# Mutating a nanobody against a Rhodobacterales ABM domain

The starting design is a 117-residue nanobody that sits mainly against a helical stretch of its target, an ABM domain-containing protein from Rhodobacterales.

Target: MGIARIRMIDFFNAEDSHAFEKEYVKIAGSLLPLATNLIMTRTSDESLLHIAIYNNEQDADASLAPIQKFMSEYQKLFKDTMYLHGPVSLNHVKLDEG

Starting nanobody: QVQLQESGGGLVQAGGSLRLSCKASGIIFSLYVMTWYRQAPGKERELVALINTRGDIKTVDSVKGRFTISRDNVQNTVYLEMNNLKPEDTAVYYCNAINKNTDDAYWGQGTQVTVSS

Predicted complex (target, then binder):
């Protein structure tokens, strides 16, 4: 059963939000190598939403410490965070025509 | 206050065995994913084994078959049984607790394991 971990991050200011995003994009794949999908979307100048998808709960659990350690290095920049998780019921990826 | 206290480390000859313990206080232990990490001098801290809240286990390939993680939710303790120890297992071993619903995380101070050839 696929597992999604969802983080919404609100920053105190836009400059820090963009700096965090730029740094995370460089390292996300190596930070969370067990994830099958890593999706980050900018919801405002001061907010990001991140989704990590894993094949199973054990892989999701093994990823908790690396991501928490990374997030803790930036925690002073975060005005608020929200954490959600649960089983994935739909992950439809459409193929290119041709 | 939250404390994770590792014990059971020490000096052992290659091929020997050790059992590490990590006793937790100040948390609702059954809600936490428990993980053993290790860090050798000059290297990054690496995951060794984890046990989640349902008792599911993940162990890294380099110690699979030699190390066994277990937990006792009555004694609020996680264990690492280490058998057939090798010099490359020499490291400080750290206990980690994370609540996957709140992202609260705690680390112990570590216990030294030294395996002599």
């Amino acid at each position: 059963m696929g597992i999604a971990r969802i983080r919404m991050i609100d920053f105190f200011n836009a400059e820090d939000s963009h700096a965090f995003e730029k740094e995370y994009v460089k390292i996300a794949g190596s930070l969370l190598p067990l994830a099958t999908n890593l999706i980050m979307t900018r919801t405002s100048d001061e907010s990001l939403l991140h989704i990590a998808i894993y094949n199973n709960e054990q892989d999701a659990d093994a990823s908790l410490a690396p991501i928490q350690k990374f997030m803790s290095e930036y925690q002073k920049l975060f005005k608020d965070t929200m954490y959600l998780h649960g089983p994935v019921s739909l992950n439809h990826v459409k193929l290119d025509e041709g | 206050q939250v404390q994770l206290q590792e014990s059971g480390g020490g000096l052992v000859q290659a091929g020997g065995s050790l059992r590490l313990s990590c006793k937790a206080s100040g948390i609702i232990f059954s809600l936490y994913v428990m993980t053993w990490y290790r860090q050798a001098p000059g290297k990054e801290r690496e995951l060794v084994a984890l046990i989640n809240t349902r008792g599911d286990i993940k162990t890294v390939d380099s110690v699979k078959g030699r190390f066994t993680i277990s937990r006792d939710n009555v004694q609020n303790t996680v264990y690492l049984e280490m058998n057939n120890l090798k010099p490359e297992d020499t490291a400080v071993y750290y206990c980690n607790a994370i609540n996957k619903n709140t992202d609260d995380a705690y680390w112990g101070q570590g216990t030294q394991v030294t395996v002599s050839s």

Residues are numbered sequentially along each chain, not by an antibody scheme. The nanobody's CDR2 meets the acidic target residues E57, D59 and D61, while V33 of CDR1 and framework residues Y37 and L47 cover target D61, A62, L64 and A65. CDR3 reaches target Q68 and the strands bearing R5, R7, Y83 and H85.

All structures and binding changes here are computed predictions, not measurements. Each variant is made from, and compared with, the best so far, called the working design.

## K100->Y

In CDR3, K100 forms salt bridges with target E57 and D61 and touches L64 and the like-charged R5. With tyrosine here, the nanobody is less likely to bind, by the model. No reliable placement emerges, perhaps because a neutral ring cannot replace the charge pairing.

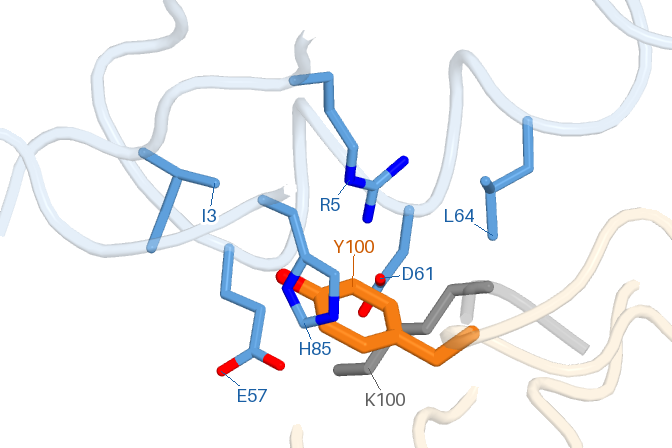
K100->Y, with the old side chain gray, the new one orange, and target residues, including R5, E57 and D61, blue. In every panel, a dashed line is a polar contact in that particular model; the text follows the consensus of the predictions, so the two can differ.

## V33->K

V33 rests against target D61 and L64. Lysine is predicted to destabilize the complex, and the model cannot place this variant with confidence. Although it could pair with D61, lysine may be too long for the space.

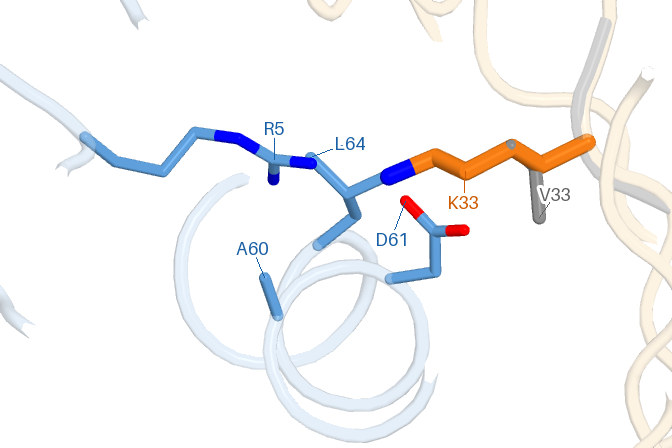
V33->K laid onto the earlier design's pose, near target R5, D61 and L64.

## D103->M

D103 in CDR3 forms a salt bridge with target R7 and contacts Y83. The methionine variant is expected to be a much stronger binder and becomes the working design. M103 lies against target R7, L64, I67 and Q68, while K100 loses its bridge to D61. Covering nonpolar surface with a flexible, hydrophobic side chain probably outweighs the lost charge pairs.

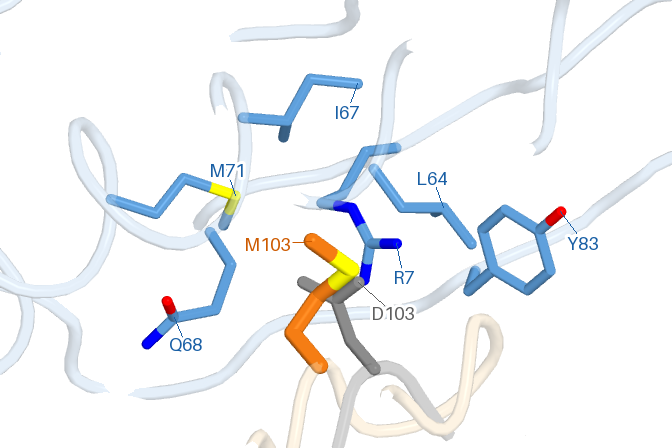
D103->M among target R7, L64, I67, Q68, M71 and Y83.

## V33->N and A105->L

V33 contacts target D61 and L64, and A105 in CDR3 touches Q68. Together, these mutations are predicted to destabilize the complex severely. N33 hydrogen-bonds to D61 but leaves L64, and L105 adds contact with target A65 as I98 loses it. Poorer nonpolar packing may be responsible, but the two effects cannot be separated.

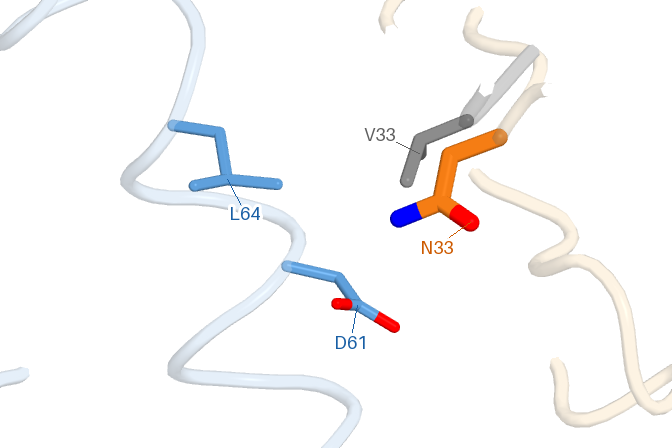
V33->N beside target D61 and L64.

## D56->Y

D56 in CDR2 lies against target Q58. Tyrosine here is expected to make a weaker binder. The ring touches both target E57 and Q58, and K100 regains its bridge to D61, so the contacts do not explain the decline.

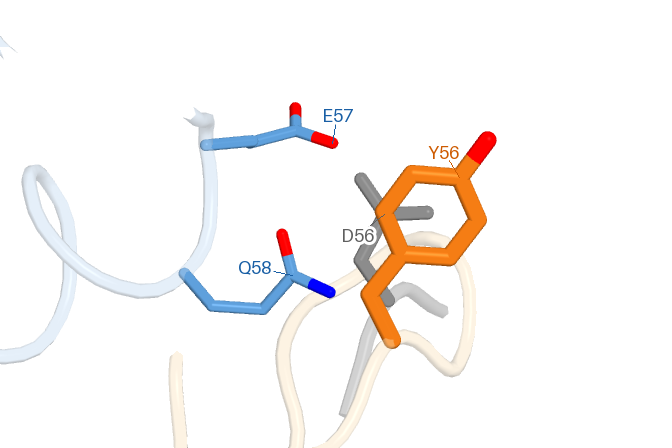
D56->Y beside target E57 and Q58.

## I98->V

I98 in CDR3 spans target L64 and A65. By the model, the valine variant is less likely to bind. One carbon shorter, V98 keeps L64 but loses A65, suggesting that isoleucine's reach matters.

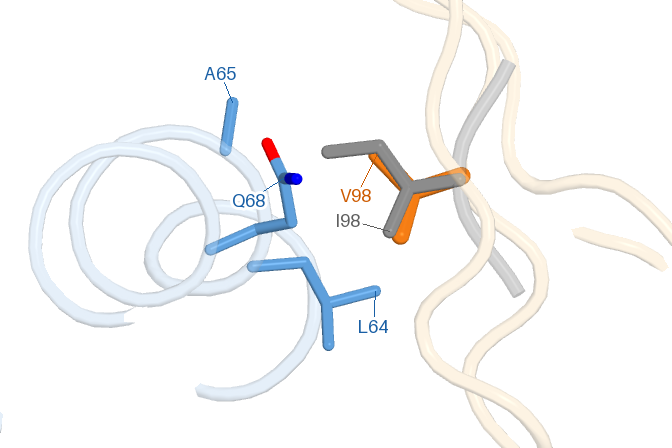
I98->V near target L64, A65 and Q68.

## N101->L

In the working design, N101 of CDR3 only grazes target Y83 and H85. Leucine leaves predicted binding essentially unchanged and is not kept. L101 settles against Y83, but this peripheral contact apparently adds little.

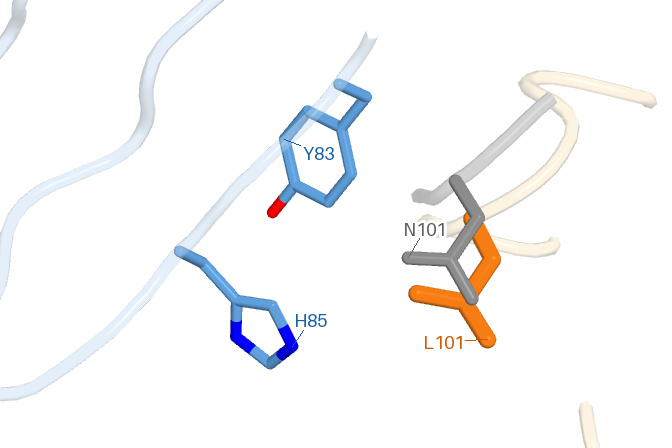
N101->L beside target Y83 and H85.

## K58->G and A105->I

K58 in CDR2 forms a salt bridge with target D59 and lies along Q58 and A62, while A105 touches Q68. The double mutant is far less likely to bind, by the model, and finds no dependable position. Glycine removes the whole lysine side chain, a plausible cause, though the bulkier I105 may contribute.

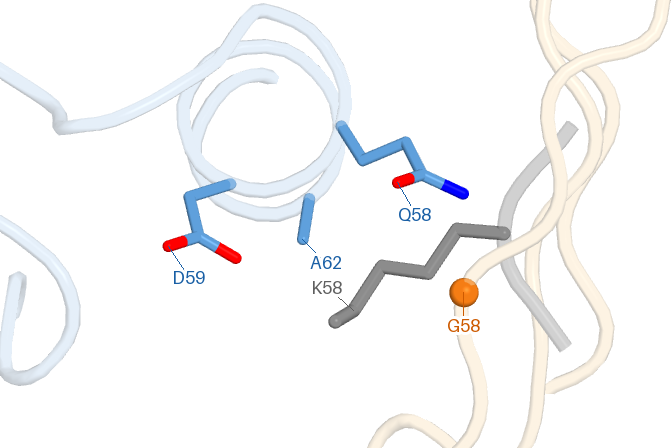
K58->G near target Q58, D59 and A62.

## V33->L

V33 sits against target D61 and L64. Replacing it with leucine is predicted to destabilize the complex. L33 keeps both contacts, but nanobody D56 leaves target Q58 and approaches the like-charged E57. The site seems to favor valine's compact shape, beyond mere hydrophobicity.

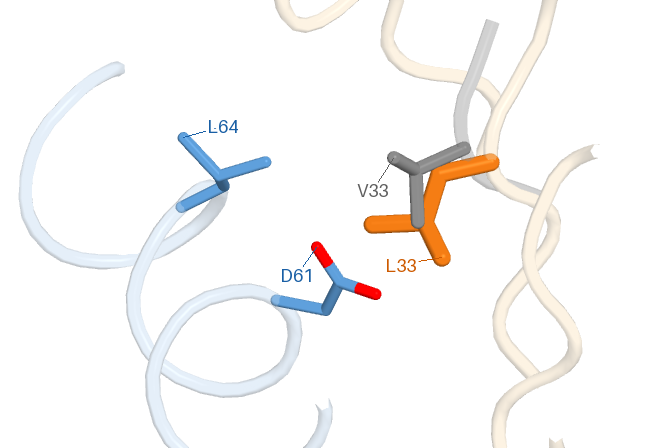
V33->L against target D61 and L64.

## K58->Q

K58 pairs with target D59 and touches Q58 and A62. A much weaker binder is expected with glutamine, which retains only A62. The nanobody also shifts: L47 leaves target A62, and T35 meets A65. This single mutation suggests that lysine's charge and length help anchor the pose.

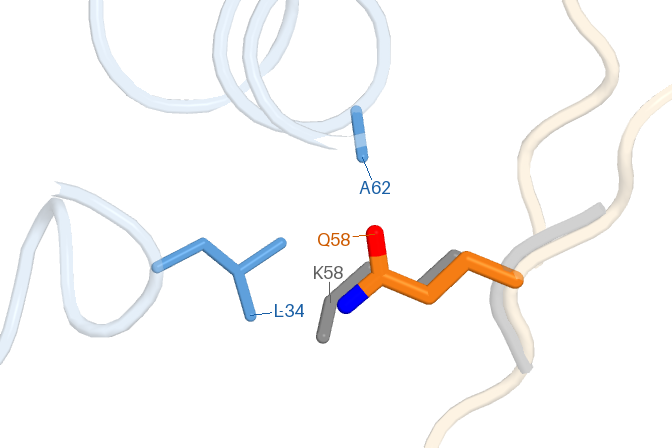
K58->Q near target L34 and A62, with the old binder laid onto the new pose.

## I57->P

I57 in CDR2 only brushes target Q58. Proline is predicted to destabilize the complex greatly, and the model settles on no clear arrangement. With so little contact to lose, the likely problem is the backbone, which proline may distort right beside K58.

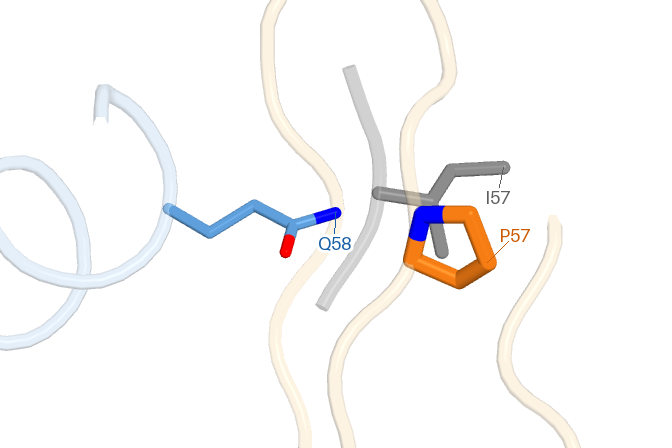
I57->P near target Q58.

## N52->R and K100->I

N52 in CDR2 hydrogen-bonds to target D61, and K100 now touches L64 and lies near R5. By the model, this pair makes binding far less likely, and the variant's placement is uncertain. Arginine may crowd D61, while isoleucine removes a positive charge near the acidic patch. Either could be responsible.

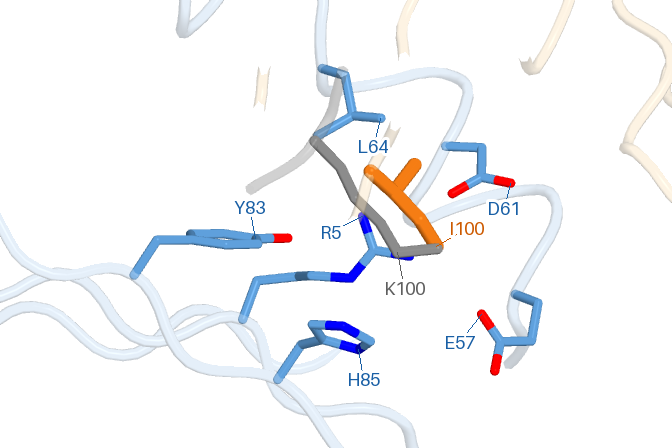
K100->I among target R5, E57, D61, L64, Y83 and H85.

## I98->M and A105->I

I98 covers target L64 and A65, and A105 meets Q68. This variant is expected to be a far weaker binder. M98 extends to Q68 and I105 to A65, but V33 loses target L64. The longer side chains may prop the surfaces apart, though neither mutation is tested alone.

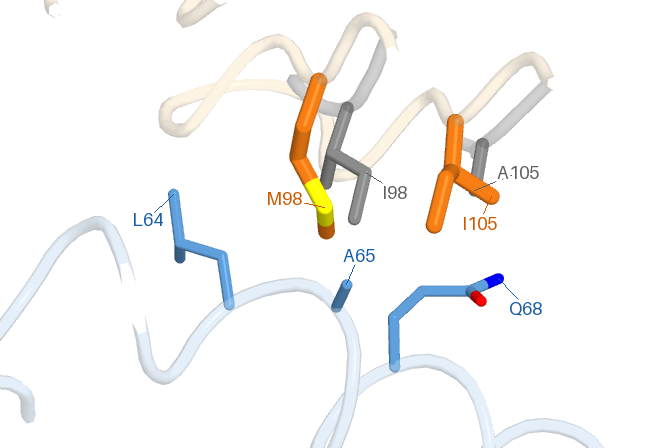
I98->M and A105->I against target L64, A65 and Q68.

## L50->I

L50 in CDR2 rests on target D61 and A62. Its isomer isoleucine is predicted to destabilize the complex sharply. I50 keeps both contacts, yet nanobody D56 and K58 both lose target Q58. Branching nearer the backbone may displace CDR2, although the contacts hardly explain so large an effect.

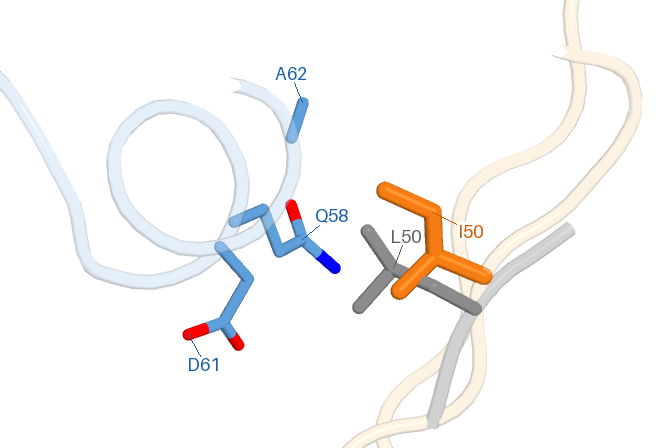
L50->I near target Q58, D61 and A62.

## D56->L and T102->N

D56 touches target Q58, while T102 in CDR3 has no lasting target contact. These mutations are predicted to stabilize the complex, and both join M103 in the working design. L56 lies against target E57 and Q58, and N102 skims Y83. N52 gains a hydrogen bond to target E57, and K100 again bridges to D61.

Removing a negative charge near E57 may help, but tyrosine does that too and fares worse. Leucine's smaller size could matter, as could N102, so neither mutation earns the credit alone.

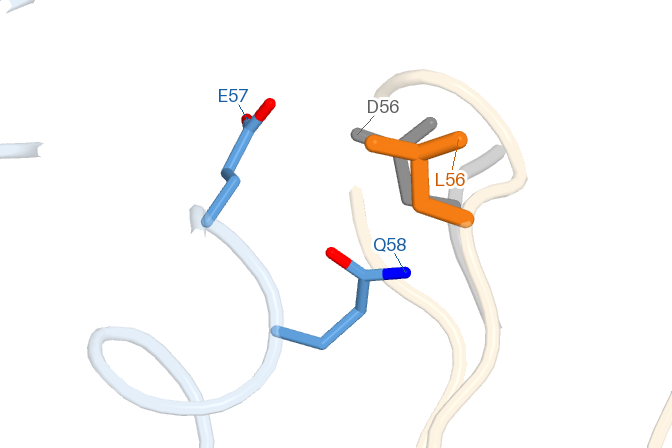
D56->L beside target E57 and Q58.

## I57->L

I57 makes only glancing contact with target Q58. With leucine, the nanobody is about as likely to bind, by the model, and isoleucine stays. L57 is equally marginal, consistent with this position mattering more for its backbone than for its contacts.

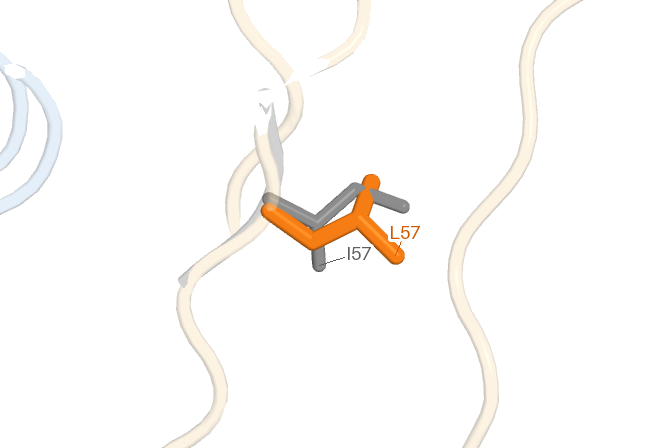
I57->L, with no target residue close enough to be drawn.

## K58->N and N101->F

K58 bridges to target D59 and touches Q58 and A62, while N101 now hydrogen-bonds to H85. The expected result is a much weaker binder. N58 keeps only A62, and F101 scarcely reaches Y83 and H85. The nanobody shifts much as it does with K58->Q, pointing to the lost lysine, though F101 may share responsibility.

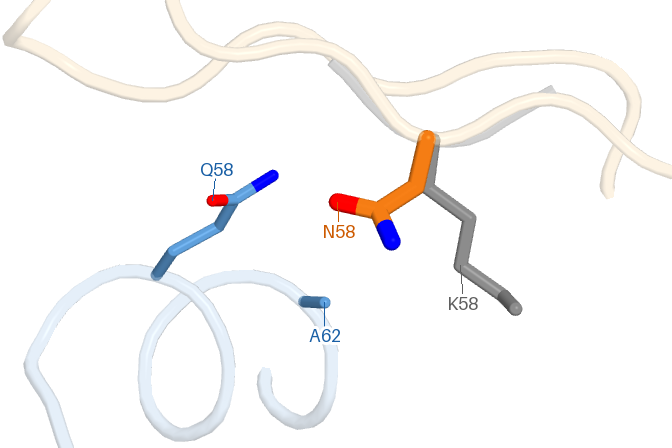
K58->N near target Q58 and A62, with the old binder laid onto the new pose.

## The final design and what the target favors

The best design carries D56->L, T102->N and D103->M. It is expected to be a much stronger binder than the starting nanobody, and its modelled interface is moderately confident.

Final nanobody: QVQLQESGGGLVQAGGSLRLSCKASGIIFSLYVMTWYRQAPGKERELVALINTRGLIKTVDSVKGRFTISRDNVQNTVYLEMNNLKPEDTAVYYCNAINKNNMDAYWGQGTQVTVSS

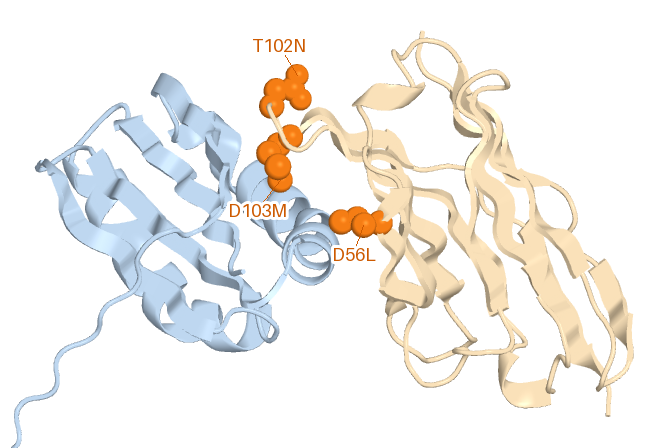
The final complex, with the target pale blue, the binder pale orange, and side chains that differ from the start as orange spheres.

The predictions favor a flexible, hydrophobic side chain at nanobody position 103, where methionine covers target L64, I67, Q68 and Y83. Closer to the center, they favor precisely shaped nonpolar residues, V33, L50 and I98, over target D61, A62, L64 and A65. Even conservative replacements there reduce predicted binding.

The target's acidic patch suits positive and hydrogen-bonding partners: nanobody K58 for target D59, and K100, R54 and N52 around E57 and D61, although R54 is never varied. Leucine at nanobody position 56 is favored in combination with N102, while positions 57 and 101 tolerate leucine without gain.

The predictions argue against giving up either lysine, placing proline at 57 or tyrosine at 56, and, more tentatively, enlarging A105, which is only tested alongside other mutations.